Interviewer: How does a small helical binder grip a site that mixes greasy side chains, exposed backbone and charges of both signs? The target is deoxyuridine 5'-triphosphate nucleotidohydrolase from Encephalitozoon.

Target sequence: MEEEGFSVKVLDGAKVPELINGVYKLYSNCSGKVDPRCGAKIPAGFMMKIPKRYFGKIQSTRIKKLGGVVDSDYRGEVCVIVYNDSDEEFVYEKGDEIGEMAVCEIITPNIREAGDYDPSL

Starting 65-residue minibinder: SEEEAIREFGDLFNGSDDSAREVLKRFRQWMRENGEGASPEEIFEAQVMLTEEYIAENVARENNQ

In silico complex, binder last:
């Protein structure tokens, strides 16, 4: 990957994250289960260098949607953080879609009310 | 050890040791203020929320320099 300080390594045998509708679909790199009322981390099979202006924003797509991030200084395998908020075990297999990630930037413009706000045209 | 706790915490949330150290301090304070009566789910959600807040603060700071 050649974009300005980003780099990605996909682990052998892992399913490559896919860009769909502005987010990267993430796939489990292992099979397992999450007990009822427990949290877990599920490895997504890739590592990513993210420049300091950005962070990864992750959501689970399978059970309770929890937030999550990939810090710009993190160099380990990216994991999707899930919480099973049900009374049944959640079972997943390697290659299952488990989450999605967007690469985000945050800006903090000064907020002031405009004198002539006009949302038309 | 404390360094091991920091590493384990950071690995749980895809964070560096430096970020994990700061978030863990915030999480321990949250536990002192809110931990009595909090459910396991609430505690887990607080860990996630505090991590997101800290990382967002850092990115915003970096972008405004």
């Amino acid at each position: 990957m050649e974009e300005e300080g980003f780099s990605v390594k996909v682990l052998d045998g892992a399913k490559v994250p896919e860009l769909i509708n502005g987010v990267y679909k993430l796939y489990s790199n292992c099979s397992g289960k999450v007990d009822p009322r427990c949290g877990a981390k599920i490895p997504a099979g890739f590592m990513m260098k993210i420049p300091k202006r950005y962070f990864g924003k992750i959501q689970s797509t399978r059970i309770k949607k929890l937030g999550g991030v990939v810090d710009s200084d993190y160099r380990g395998e990216v994991c999707v953080i899930v919480y099973n908020d049900s009374d049944e075990e959640f079972v997943y297999e390697k290659g299952d879609e488990i989450g999605e990630m967007a690469v985000c930037e945050i800006i903090t413009p000064n907020i002031r009310e405009a004198g002539d706000y006009d949302p038309s045209l | 050890s404390e360094e091991e706790a920091i590493r384990e915490f950071g690995d749980l949330f895809n964070g560096s040791d430096d970020s994990a150290r700061e978030v863990l301090k915030r999480f321990r304070q949250w536990m002192r203020e809110n931990g009595e009566g909090a459910s396991p789910e609430e505690i887990f959600e607080a860990q996630v929320m505090l991590t997101e807040e800290y990382i967002a603060e850092n990115v915003a700071r970096e972008n405004n320099q």

Designer: It has to cover nonpolar surface while finding partners for the polar groups it buries. All structures and binding effects here are computed, with no experimental test.

Interviewer: Each trial is compared with the parent, the best design so far. What about Asn58Lys, at a position in the binder's third helix with no steady target contact?

Designer: Predicted binding is stronger, and this becomes the parent. Lys58 forms salt bridges with the target's Asp71 and Asp73, so complementing that acidic patch probably explains the gain.

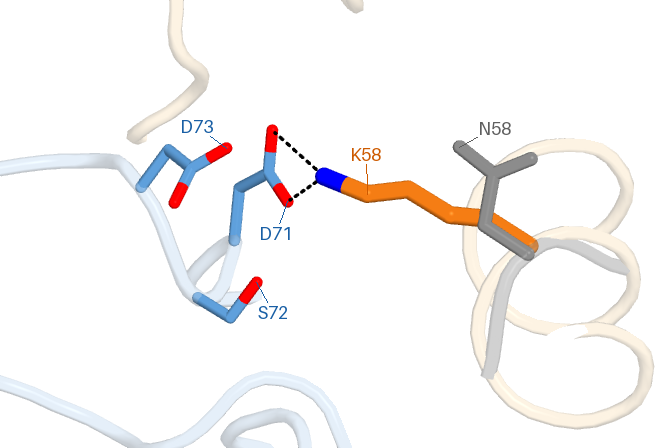
Asn58Lys near target Asp71 and Asp73, with the old side chain gray, the new orange and target residues blue. Dashes in these pictures mark polar contacts in a single prediction; the text goes by what most predictions agree on, which may be fewer bonds.

Interviewer: And Val48Leu with Thr51Asp? In that helix, Val48 rests against target Gly67, while Thr51 grazes target Val69.

Designer: Predicted binding is about unchanged, so the parent stays. Leu48 reaches target Leu66 and Ile81, and Asp51 remains peripheral. The binder's Asn14 and Ser16 lose some hydrogen bonding, perhaps offsetting the new packing.

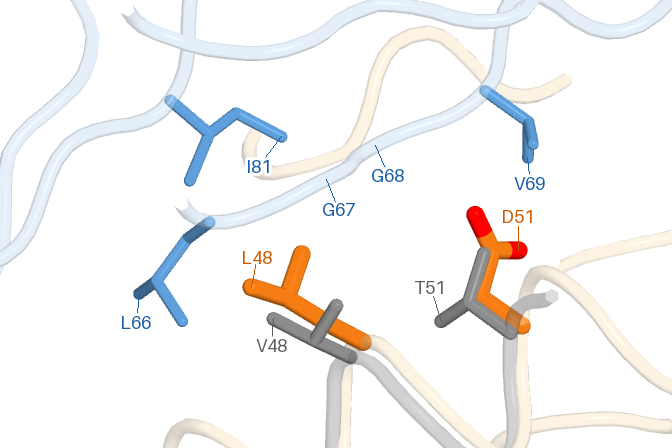
Val48Leu and Thr51Asp with target Leu66, Gly67, Val69 and Ile81.

Interviewer: In the binder's loop, Ser16 hydrogen-bonds to target Asp71 and touches Asp73. Glu62, in its third helix, lies against target Lys52 and Arg53. What do Ser16Val and Glu62Val do together?

Designer: They make a far poorer predicted binder, with no reliable placement on the target. Losing serine's hydroxyl could matter, but either swap may be responsible.

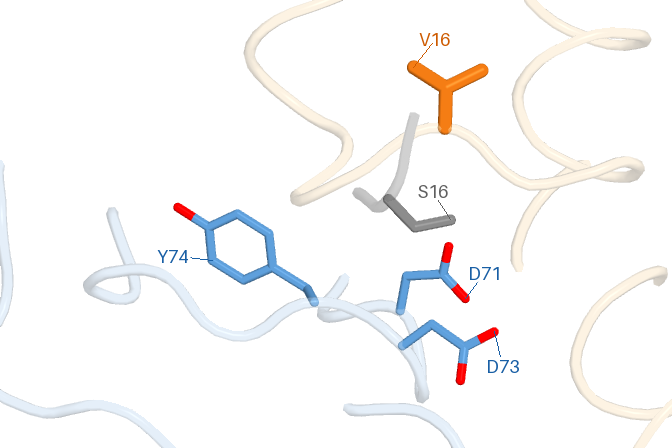
Ser16Val laid onto the parent's pose, beside target Asp71, Asp73 and Tyr74.

Interviewer: What about Glu62Arg alone, beside that same lysine and arginine?

Designer: It is predicted to diminish binding. Arg62 keeps contact with target Lys52 but loses Arg53. A positive charge plausibly suits those basic neighbors less well.

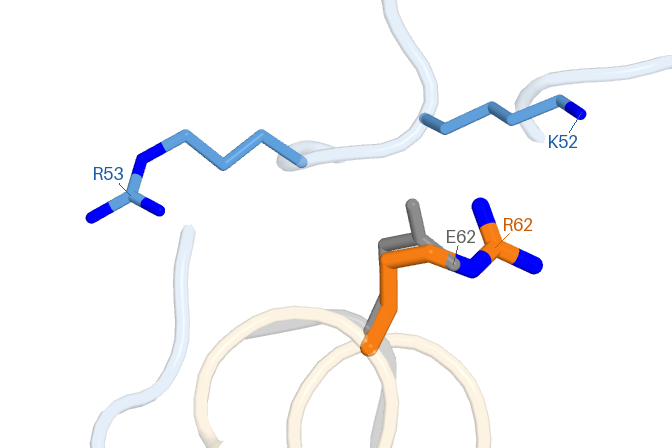
Glu62Arg beside target Lys52 and Arg53.

Interviewer: Take Phe13Trp with Asn14Ile. Phe13, ending the first helix, brushes target Val69. Asn14, in the loop, hydrogen-bonds to the target backbone at Val69, Asp71 and Cys79, nestling against Val70, Tyr74 and Val78.

Designer: This variant is less likely to bind, by the model, and its bound arrangement is uncertain. Isoleucine lacks asparagine's hydrogen-bonding amide, though the bulky tryptophan could also contribute.

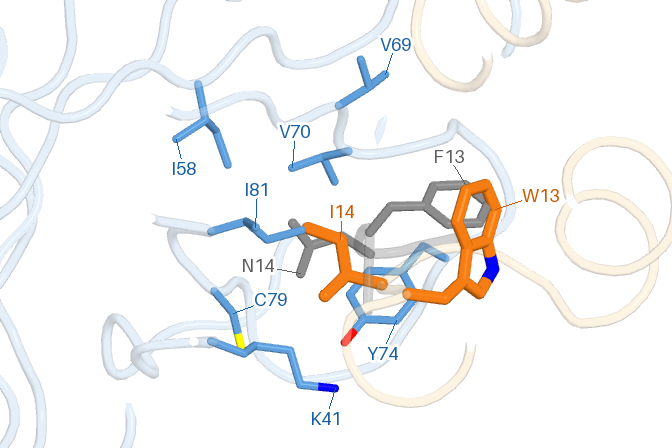
Phe13Trp and Asn14Ile with target Val69, Tyr74, Cys79 and Ile81.

Interviewer: Suppose Asn14Ile comes with Phe44Val instead? From the third helix, Phe44 covers the target's Gly39, Leu66, Ile81 and Tyr83.

Designer: Predicted binding is much weaker, with no dependable structure for the complex. Removing the amide and shrinking a hydrophobic side chain may undermine separate anchors.

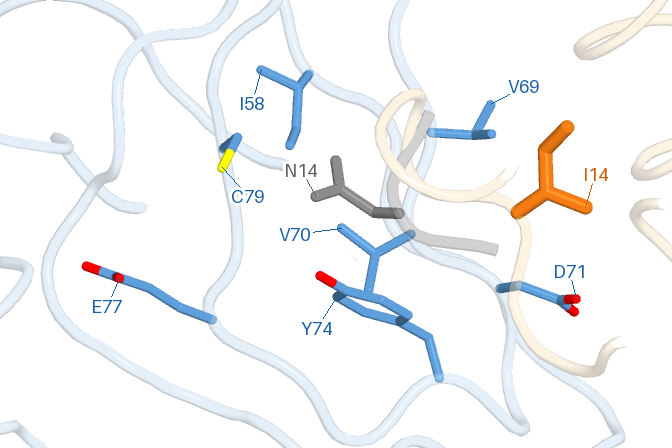
Asn14Ile superimposed on the parent's pose, near target Val69, Asp71 and Cys79.

Interviewer: How about Asn14Arg with Glu41Thr? The binder's Glu41, early in the third helix, pairs with target Lys64 and touches Tyr83.

Designer: The result is a far poorer predicted binder, without a trustworthy binding geometry. Arginine may be too long for asparagine's niche, and threonine cannot form a salt bridge, but this trial cannot separate those effects.

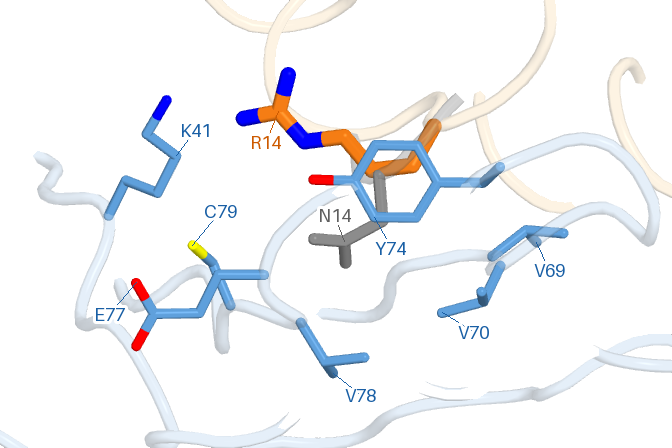
Asn14Arg among target Val69, Tyr74, Glu77 and Cys79.

Interviewer: And Leu12Phe with Gly15Ile? Leu12, in the first helix, only skims target Lys41 and Ile81; Gly15, in the loop, hardly reaches target Asp71 and Tyr74.

Designer: Together they are predicted to boost binding greatly, and both carry forward. Phe12 settles against target Ala40 and Lys41, Ile15 against target Asp71, and the binder's Phe13 now meets target Ile81. Added packing around the loop apparently outweighs a lost salt bridge between binder Glu52 and target Lys57.

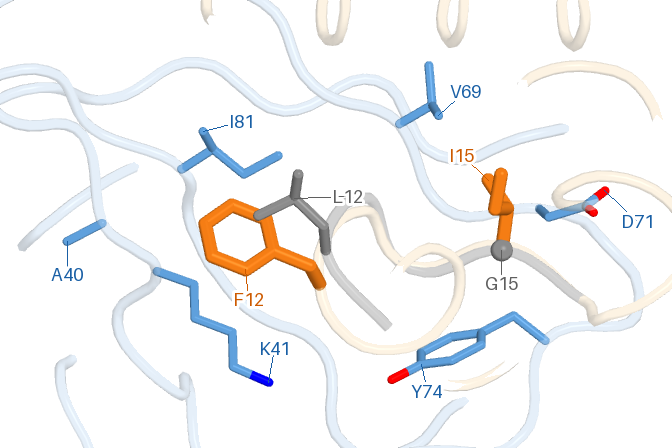
Leu12Phe and Gly15Ile with target Ala40, Lys41, Asp71 and Ile81.

Interviewer: What happens with Asn14Leu and Asn64Leu? Asn14 still holds the target backbone, and Asn64, near the binder's end, hydrogen-bonds to target Thr108.

Designer: Predicted binding is far weaker. Leu14 touches target Tyr74 and Cys79 without those backbone bonds, binder Ser16 loses its bonds to target Asp71, and Leu64 merely brushes Thr108. The disrupted loop seems the likelier cause, although neither swap is isolated.

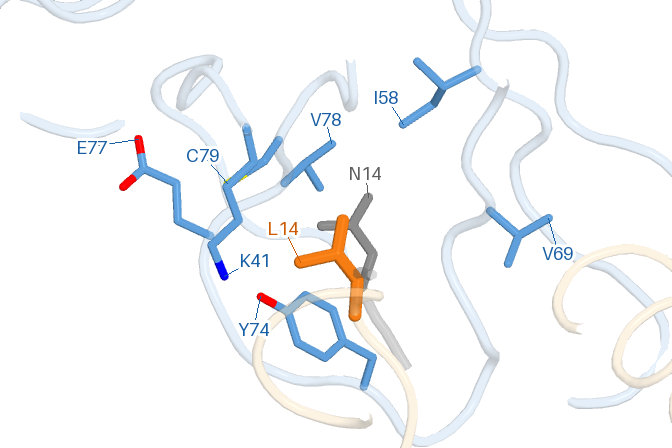
Asn14Leu beside target Val69, Tyr74 and Cys79.

Interviewer: Consider Phe13His with Ala56Lys. Phe13 now leans on target Ile81, while Ala56, in the third helix, scarcely meets target Ile106.

Designer: This is a better predicted binder and becomes the parent. His13 keeps the Ile81 contact, and Lys56 lies against target Phe55. Binder Phe12 also reaches Ile81, and binder Glu52 regains its bridge to target Lys57, though it loses contact with target Gly67 and Gly68. The new contacts may explain the gain, which belongs to the pair.

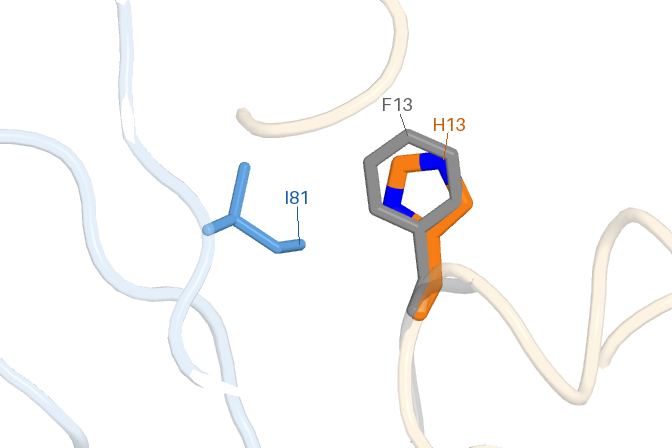
Phe13His beside target Ile81.

Interviewer: And Ser16Lys alone? That serine now hydrogen-bonds to both target Asp71 and Asp73.

Designer: Predicted binding is weaker. Lys16 touches Asp73, but the hydrogen bonds disappear and no salt bridge replaces them. A small hydroxyl seems to fit here better than a long, positive side chain.

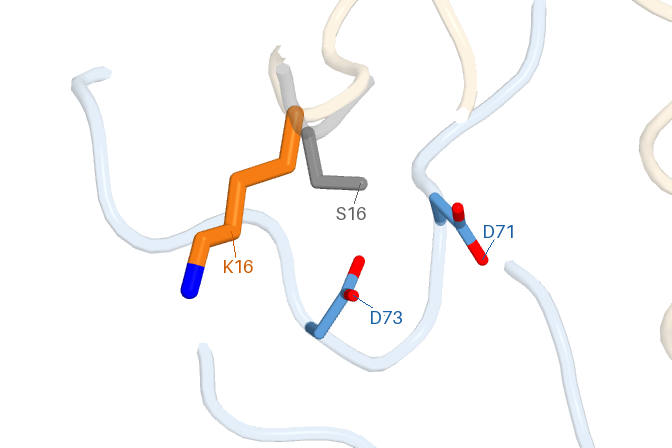
Ser16Lys with target Asp71 and Asp73.

Interviewer: What of Asp11Trp with Ile55Phe? Asp11, in the first helix, grazes target Lys41 and Tyr74. The binder's Ile55, in the third, presses on the target's Phe55, Val69 and Asp71.

Designer: The variant is much less likely to bind, by the model. Trp11 gains packing and a backbone hydrogen bond with target Lys41, and the new phenylalanine keeps isoleucine's partners. However, binder Ser16 loses its bond to target Asp73, and binder Lys56 leaves target Phe55. Crowding is possible, but the contacts don't explain so large a drop.

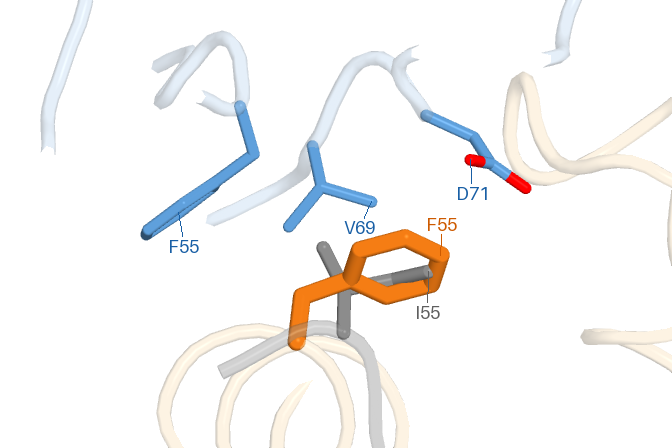
The binder's Ile55Phe against target Phe55, Val69 and Asp71.

Interviewer: How do Asn14Val and Glu52Asp fare? They replace the loop's backbone-binding asparagine and the third-helix glutamate that contacts target Lys57 and Val69.

Designer: They are predicted to diminish binding sharply, leaving the binder's position unresolved. Valine lacks the amide, and aspartate may be too short to reach Lys57; either could matter.

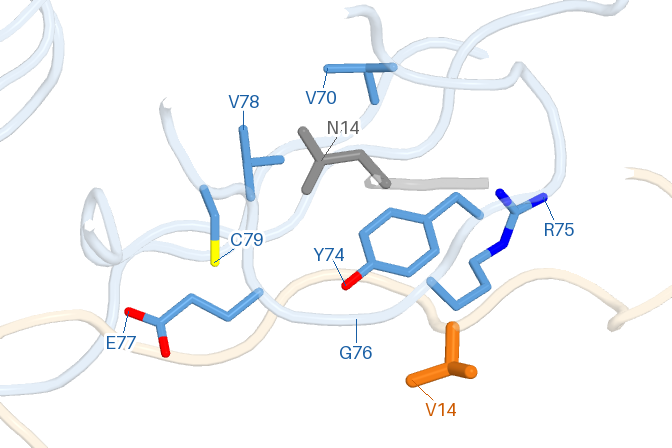
Asn14Val placed on the parent's pose, near target Val70, Tyr74 and Cys79.

Interviewer: And Asn63Thr with Asn64Phe, at the third helix's tip? Asn63 hydrogen-bonds to the target backbone at Arg53 and Ile106, and Asn64 to target Thr108.

Designer: Predicted binding holds roughly level, so the parent remains. Thr63 keeps only the Ile106 bond, Phe64 finds no lasting partner, and binder Val59 picks up target Arg53. The lost bonds may contribute little.

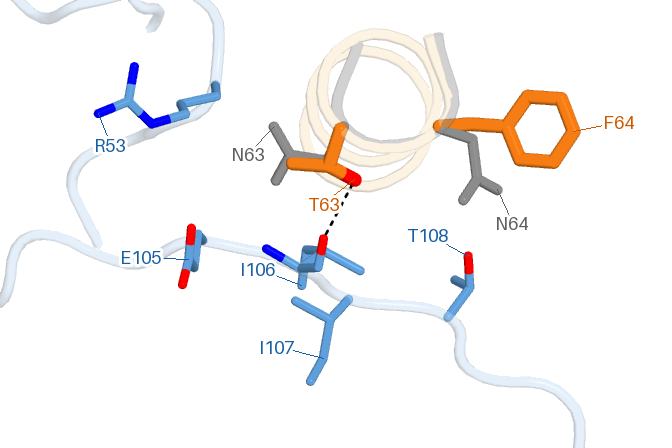
Asn63Thr and Asn64Phe near target Arg53, Ile106 and Thr108.

Interviewer: What about Asp11Glu, lengthening the acid that skims target Lys41 and Tyr74?

Designer: It is about as likely to bind, by the model, and is not kept. Glu11 only grazes those residues and target Cys79, suggesting that its extra reach adds little.

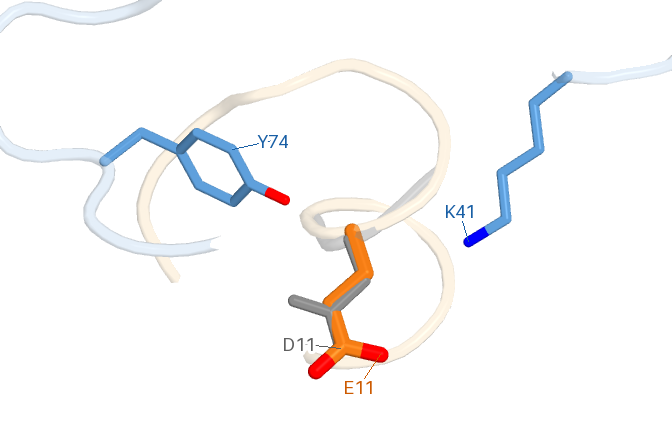
Asp11Glu beside target Lys41 and Tyr74.

Interviewer: And Glu41Asp? The binder's glutamate bridges to target Lys64, touches Tyr83 and sits near the like-charged Asp85.

Designer: It is a comparable predicted binder, so the parent stands. Asp41 gives up the salt bridge but hydrogen-bonds to target Tyr83 and no longer approaches Asp85, plausibly an even trade.

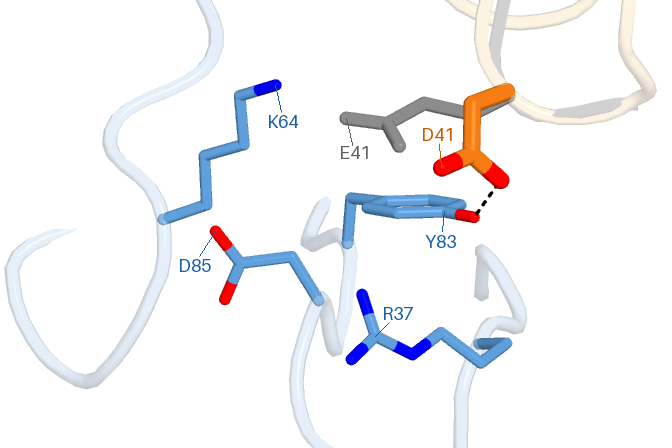
Glu41Asp with target Lys64, Tyr83 and Asp85.

Interviewer: Which design comes out best overall?

Designer: The one carrying Leu12Phe, Phe13His, Gly15Ile, Ala56Lys and Asn58Lys. It is a far better predicted binder than the start, with a confidently modeled interface.

Its sequence: SEEEAIREFGDFHNISDDSAREVLKRFRQWMRENGEGASPEEIFEAQVMLTEEYIKEKVARENNQ

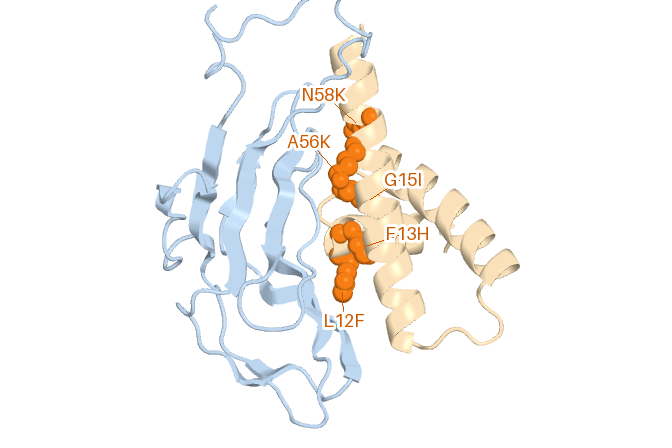
The final complex, with the target pale blue, the binder pale orange and side chains that differ from the start as orange spheres.

Interviewer: So what does this target want from a binder?

Designer: The predictions favor a precise polar loop: Asn14 against the target backbone and a small Ser16 beside the target's Asp71 and Asp73, with Lys58 supplying positive charge from the helix. Around that loop, they favor the larger nonpolar Phe12 and Ile15 as a pair, and likewise His13 together with Lys56.

Along the binder's third helix, Phe44, Ile55 and Val59 provide hydrophobic packing, while acids at 41, 52 and 62 face basic target residues. Positions 63 and 64 appear more tolerant.

The predictions argue against lysine at 16, arginine at 62, and bulky aromatics at 11 and 55 together. Above all, they favor keeping Asn14: every variant replacing it is a poorer predicted binder, although each also carries another swap.